The starting design is a 68-residue minibinder that rests two helices and a loop against its target, the DNA mismatch repair protein MutT from Sphingomonas.

Target sequence: MTAVPCPPPPSPSAPPPPSGGGSGRTPRPAARILLVDGENRVLMFRFTPDDRPPLWCTPGGAVDPGESYAAAARRELWEEVGLDMDCGPEVARRVVDFRTFEGVEVTADERYFRVDIETCDVAAGGLTDQERKLLVGHRWFSRNDIAGHDELLYPADLVELLDATERRHAG

Starting binder sequence: MRYVRVPLSLLIEIFEAALEYLKRNPDAKNPQIRIVLKLLNRLIIKGFDARVTEEEYRMMMEAYRRVQ

Structure prediction before any mutation:
Amino acid sequence: MTAVPCPPPPSPSAPPPPSGGGSGRTPRPAARILLVDGENRVLMFRFTPDDRPPLWCTPGGAVDPGESYAAAARRELWEEVGLDMDCGPEVARRVVDFRTFEGVEVTADERYFRVDIETCDVAAGGLTDQERKLLVGHRWFSRNDIAGHDELLYPADLVELLDATERRHAG
Amino acid sequence: MRYVRVPLSLLIEIFEAALEYLKRNPDAKNPQIRIVLKLLNRLIIKGFDARVTEEEYRMMMEAYRRVQ
């Protein structure tokens, strides 16, 4: 059972406030995975941060130094889900400003990868102690689950993103 | 275009009040409340105070009044 915390990346928008001792946000390159099963559901992980209501994120995380976005996507998929697969080409990009759970203001440069599978049991990978404290579970969401969401979801345009990246399986 | 600054804490308060209302009223069809929840979702996950249009502000405050 893989559980990897994912600080919620923000939506695009408002200019950053100036910080007390300086300016600018820390750059944060990241890879995210739209992992879709044979029932057209997407995998989401649930987090309970202290400064926001519970929220759900796609698998993914920061790109390590010297690592490509594609390599990061493959590594994060293994670490968080237990699947070792090439994630294919980048299918979307989001550059967003957000405040991490630790209060760090970042500019995230997120690249999305779509992985289609039949079934998957989420399995444990490597977790930090911080990741364990924040992560409380995972769930496969249908389109209806996403459209009627009762907790925060990241990315906020998940349905649009899934529809735009869908392949030849539409009726 | 005019914008209203909304504190993150108020965004969260409205979001949670709207969710509690929907839990109490599971059969209610509330498209305006659902639209506001999607807006609030987009804003809250950023972790900052939001700048919203006057129309967006009116929509979220009207929803807030309705769910209290």

All structures and binding effects here are model predictions, so experiments might show something different.

On the binder's first helix, I12 and E16 lie against target P53, while F15 and L19 meet target D150 to L152. On its second helix, N41, R42, I44 and I45 cover target L152 to Y154 and A156. Binder I45, K46 and G47 make backbone hydrogen bonds to target R52 or R99, and binder F48 reaches from the loop onto the target's strands.

What is the verdict on binder mutation I45→S: tighter, looser or the same binding? Far looser, by prediction. In the second helix, I45 nestles against target L152, Y154 and A156, whereas the serine variant cannot be placed reliably on the target. A small polar side chain is probably a poor partner for this nonpolar patch. The starting design remains the running best.

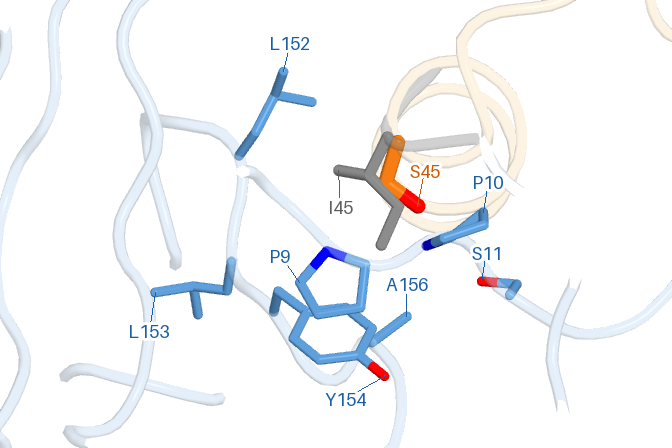
I45→S is laid onto the earlier pose near target L152, Y154 and A156, with the old side chain gray, the new one orange and target residues blue. These views use one predicted model apiece and draw its polar contacts as dashes; the text follows the consensus of the predictions, so the two can differ.

What does N41→L do to binding? It severely impairs predicted binding and is dropped. N41, in the second helix, touches target L152 and hydrogen-bonds to the backbone of target L153. Leucine is similar in size but its side chain cannot make that bond, which may be why no convincing complex emerges.

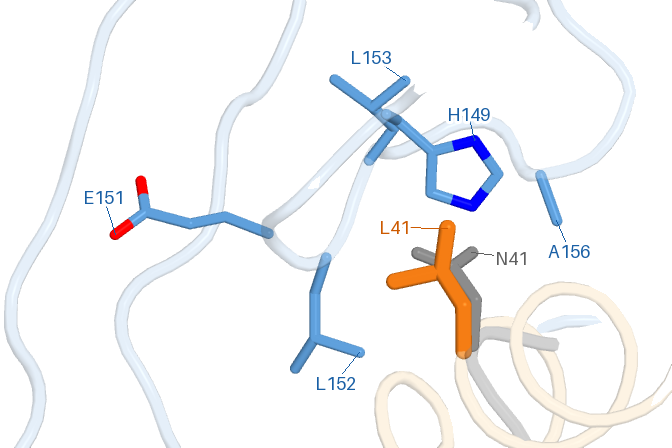
N41→L is overlaid on the earlier pose beside target L152 and L153.

Is F48→L favourable or unfavourable for binding? Favourable, as modelled, and this variant becomes the running best. Leucine keeps the loop's contacts with target D97, F98, R99 and E105, and binder K46 now leans on target F98 too. The smaller side chain may let the loop settle more comfortably against the strands.

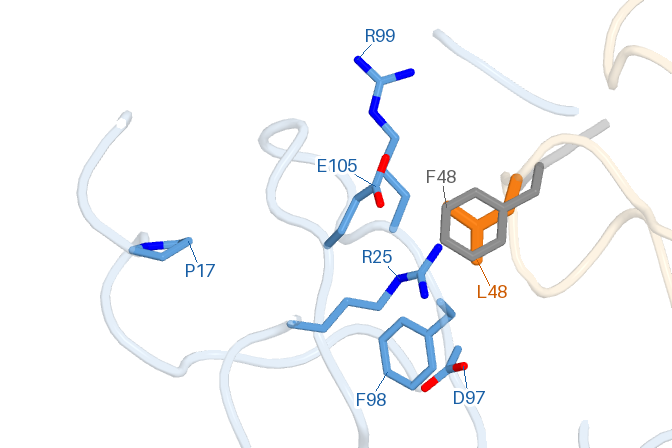
F48→L is shown with target D97, F98, R99 and E105.

Could you tell me whether F15→L improves affinity for the target? No, predicted affinity drops sharply, so F15 stays. Its ring extends from the first helix onto target L152, and with leucine the binder's placement becomes uncertain. Being nonpolar is apparently not enough here; a broad aromatic face may be needed.

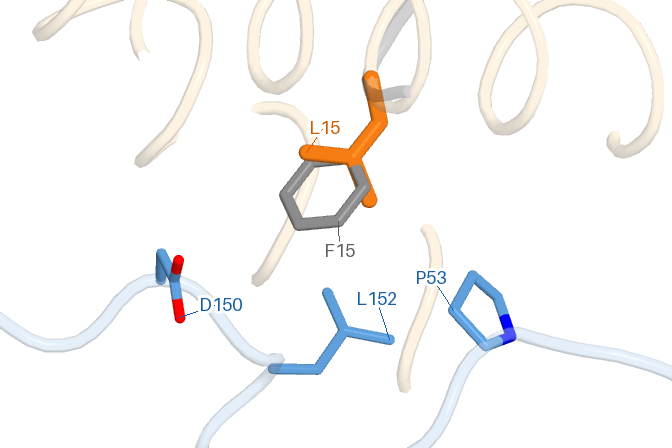
F15→L is overlaid on the earlier pose near target P53, D150 and L152.

Is complex formation favoured or disfavoured by F15→L + L19→F? Strongly disfavoured in the prediction, and neither mutation is kept. In the running best, F15 meets target L152 and L19 meets target D150, but this variant has no dependable binding arrangement. A ring one helical turn away does not appear to replace the one lost at position 15.

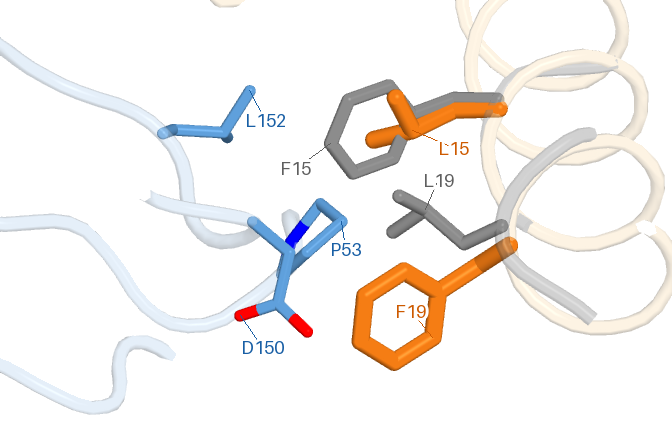
F15→L + L19→F is laid onto the earlier pose beside target P53, D150 and L152.

Is F15→W a gain-of-affinity mutation? Yes, computed affinity improves, and W15 joins L48 in the running best. Where phenylalanine touches target L152 in the preceding design, tryptophan spans target E151 and L152. Together with the leucine result, this suggests that the site rewards a large, flat side chain.

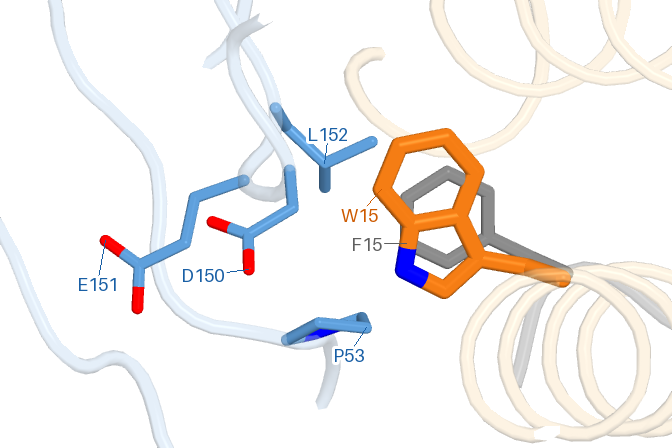
F15→W is shown with target P53, E151 and L152.

Does G47→L make binding tighter, looser or the same? Much looser, as modelled, so glycine stays. G47 sits in the loop, just grazing target R52 and R99. Leucine presses against R52, but that arginine loses both its contact with binder I12 and its hydrogen bond to the backbone of binder I45. The added bulk seems to disrupt more than it contributes.

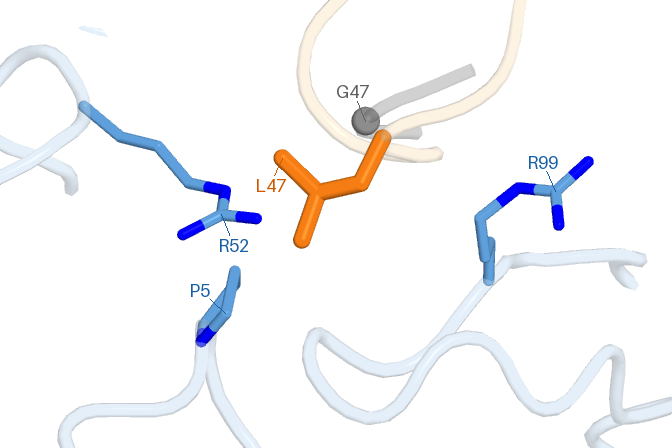
G47→L is shown beside target R52 and R99.

How does L19→K affect binding? It leaves predicted binding about unchanged, and L19 is retained. Lysine preserves the first helix's contact with target D150 and adds a hydrogen bond to that residue's backbone. The new bond may merely replace ones that both partners would otherwise make with water.

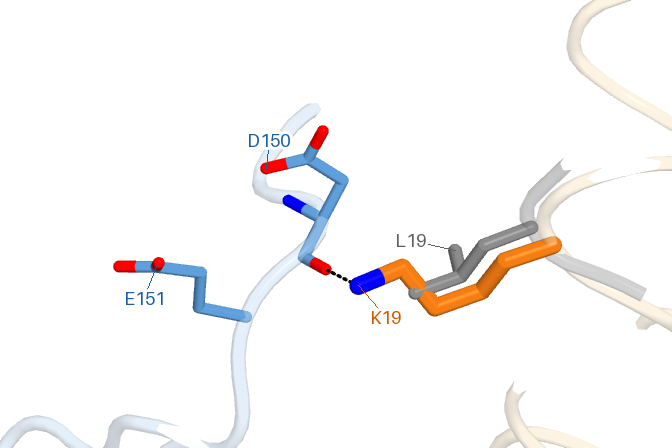
L19→K is shown near target D150 and E151.

Would you call I45→P favourable or unfavourable? Neither; it looks neutral in the prediction and is not adopted. Proline keeps the backbone hydrogen bond to target R52 and the contact with target L152, but gives up target L55 and Y154. Binder W15 trades target E151 for P53, binder L19 leaves target D150, and binder N41 loses its hydrogen bond. The contacts do not explain why these losses cost so little.

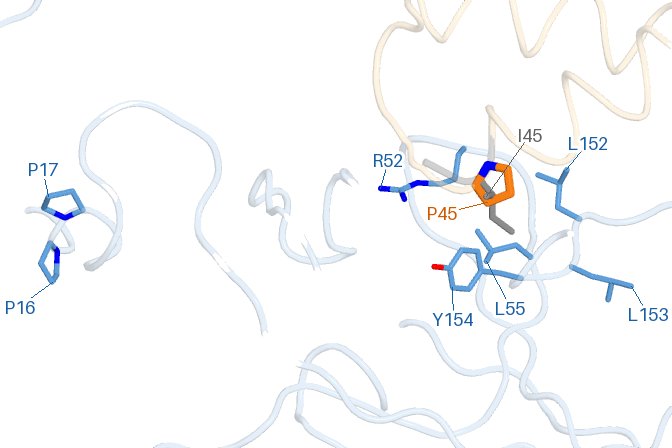
I45→P is shown with target R52, L55, L152 and Y154.

Can you say whether R42→E improves affinity? No, computed affinity is about steady, and R42 stays. Both side chains reach from the second helix to target A156. Since reversing the charge matters so little, that contact probably relies on the carbon portion they share.

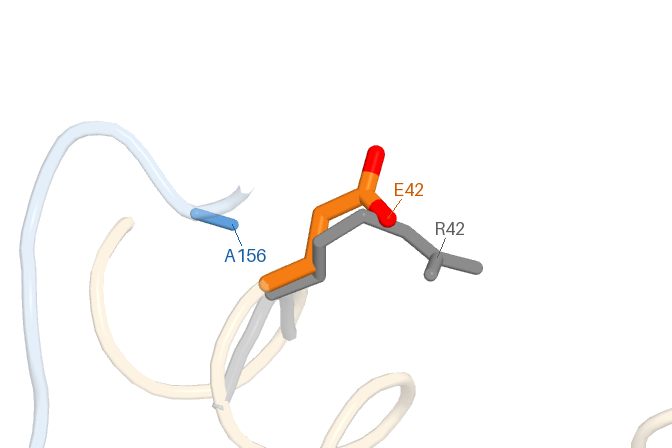
R42→E is shown next to target A156.

Does K23→V + L48→E favour or disfavour complex formation? It is predicted to disfavour it greatly, and both mutations are discarded. K23, on the first helix, only brushes target D150, and valine makes no lasting contact. E48 forms a salt bridge with target R25 but abandons leucine's place on target D97, F98, R99 and E105, while binder I12 loses target R52. The loop change looks the likelier cause, though neither mutation is tested alone.

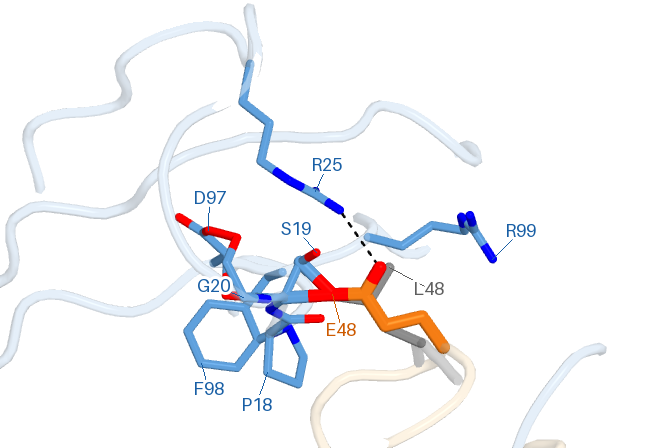
L48→E is shown with target R25, D97, F98 and R99.

Does K46→R bring a gain of affinity? No, expected affinity is essentially unchanged, so K46 remains. At the end of the second helix, either residue touches target F98 and pairs its backbone with that of target R99. Arginine also reaches target V96, to no clear benefit, perhaps because the shared backbone bond matters more.

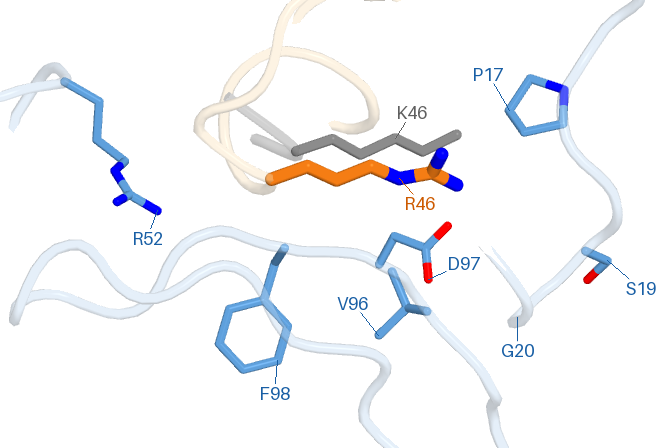
K46→R is shown beside target V96, D97 and F98.

What is your verdict on K29→D + I45→V: tighter, looser or the same? Tighter, by prediction, and both mutations enter the running best. Binder loop position 29 has no persistent target contact before or after. V45 keeps the backbone bond to target R52 and still fits against target L152 and Y154, losing only target L55. A compact nonpolar group may fit better, or the charge change at 29 may help indirectly; the two effects cannot be separated.

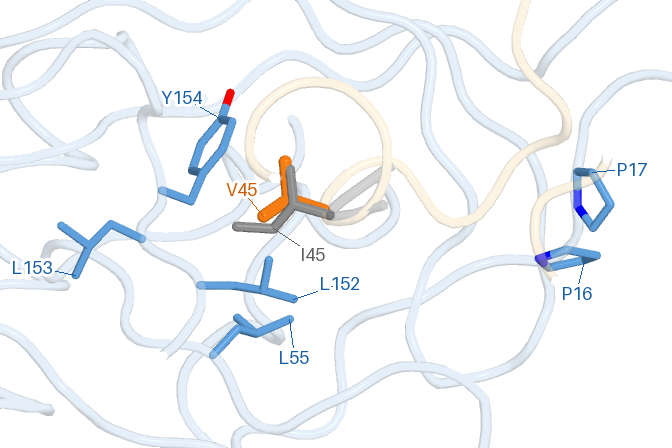
I45→V is shown with target L55, L152 and Y154.

What does L48→S do to binding? It leaves modelled binding much the same, and leucine is kept. Serine only skims target R99 and E105, where leucine also covers D97 and F98, and binder I12 loses target R52. The contacts alone do not account for this tolerance, but extensive packing at position 48 seems dispensable.

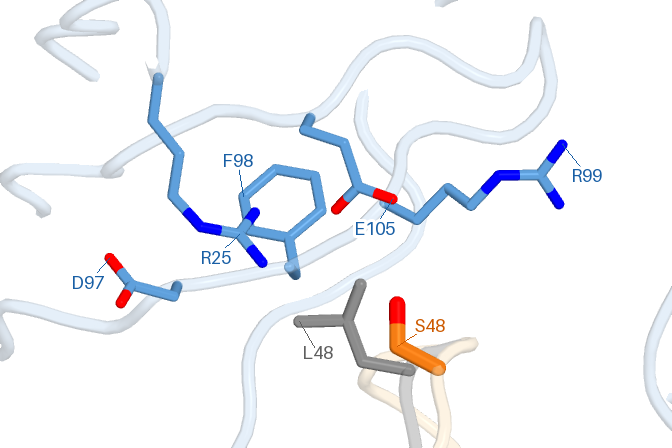
L48→S is shown near target D97, F98, R99 and E105.

Is L19→R + K38→Y favourable or unfavourable for binding? Neither; the pair is computed to be about neutral and is not carried forward. R19 replaces leucine's simple contact with target D150 by a salt bridge and a hydrogen bond to its backbone. In the second helix, Y38 rests on target A156 but forfeits lysine's salt bridge with target E160. Binder W15 also picks up target P53. Gains and losses may cancel, or each may be small.

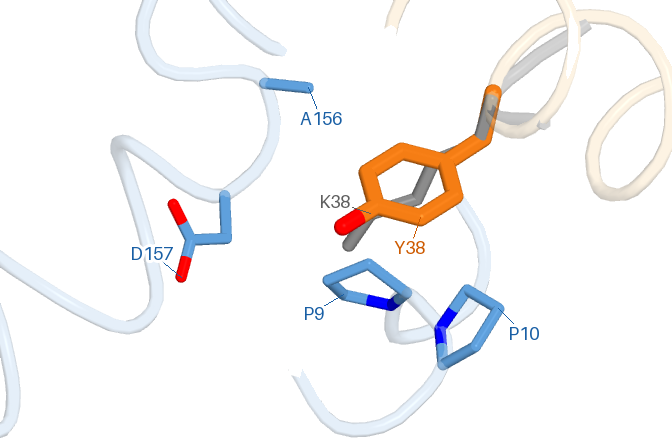
K38→Y is shown near target A156 and D157, with the old binder laid onto the new pose.

Could you tell me whether L48→M improves affinity? No, predicted affinity holds roughly steady, and L48 stays. Methionine still lies on target D97, F98 and E105, exchanging target R99 for R25. Binder R34 gains target G148 as binder I12 loses target R52. This flexible nonpolar side chain appears to be an even trade.

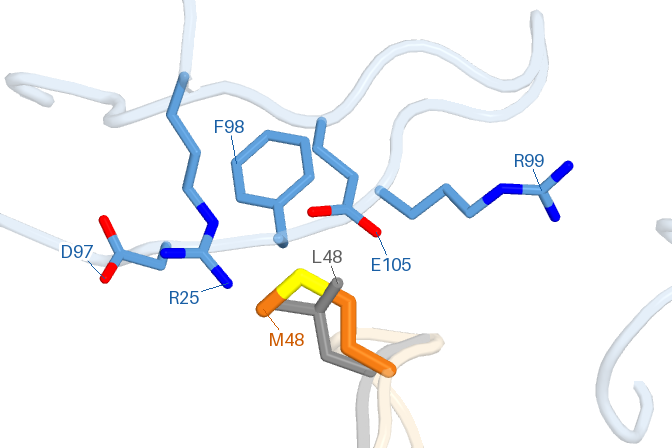
L48→M is shown with target R25, D97, F98 and E105.

Is complex formation favoured or disfavoured by L48→G? Disfavoured, as computed, so the running best stands. Leucine's spread across the target strands shrinks to a glancing touch on target R99. Because serine is tolerated with little contact, lost packing is unlikely to be the whole reason. A second glycine beside binder G47 may make the loop too floppy.

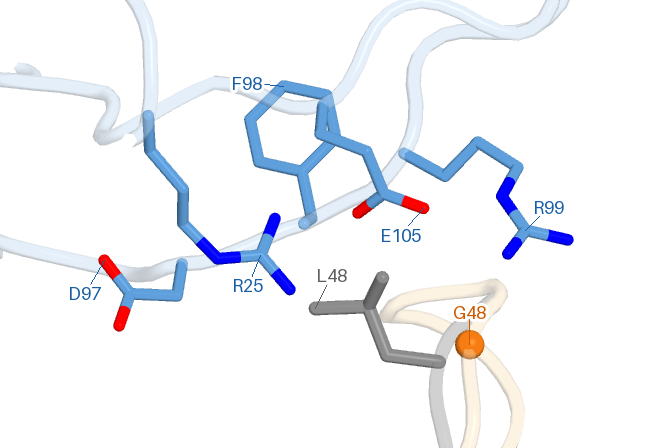
L48→G is shown beside target D97, F98, R99 and E105.

Is K38→E + G47→A a gain-of-affinity pair? No, it greatly reduces predicted affinity and is set aside. In the running best, K38 forms a salt bridge with target E160 and the G47 backbone bonds to target R99; the variant yields no trustworthy placement. Glutamate could repel E160, and alanine could crowd or strain the loop, but either or both may be responsible.

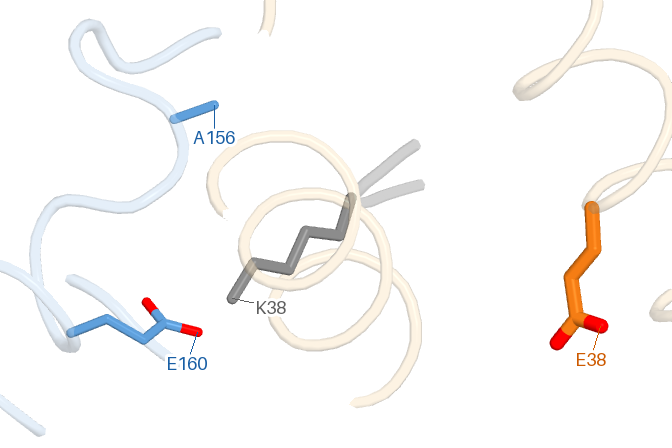
K38→E is overlaid on the earlier pose near target A156 and E160.

The best design overall carries F15→W + K29→D + I45→V + F48→L. It is predicted to bind far better than the starting design, and its interface is modelled with confidence.

Final binder sequence: MRYVRVPLSLLIEIWEAALEYLKRNPDADNPQIRIVLKLLNRLIVKGLDARVTEEEYRMMMEAYRRVQ

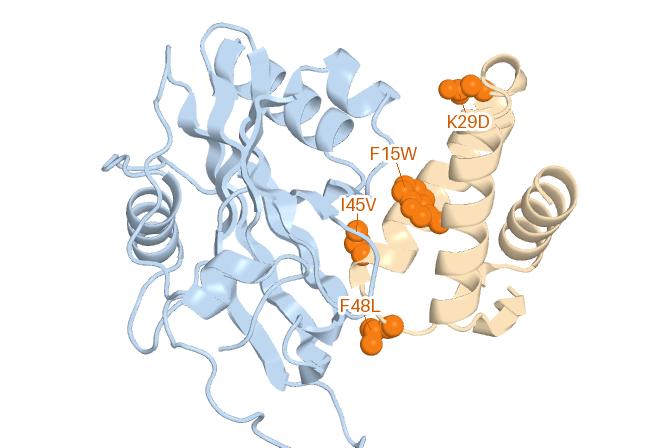
The whole final complex shows the target in pale blue and the binder in pale orange, with side chains that differ from the start as orange spheres.

The predictions favour a binder that surrounds target L152 using positions 15, 41, 44 and 45, while the backbone of positions 45 to 47 hydrogen-bonds to target R52 and R99. Binder position 15 does best with a large aromatic side chain, tryptophan ahead of phenylalanine. Position 41 prefers asparagine, which can bond to the target's backbone, and position 45 suits a compact nonpolar residue such as valine or isoleucine. In the loop, the favoured choices are glycine at 47 and leucine at 48, with methionine or serine about as good at 48. Positions 19, 42 and 46 tolerate the charged replacements tried, without a clear gain.

The changes to avoid, by these predictions, are leucine at binder position 15, 41 or 47, serine at 45 and glycine at 48. Glutamate at 38 or 48, both near acidic target residues, and alanine at 47 also look risky, although each is seen only alongside another mutation.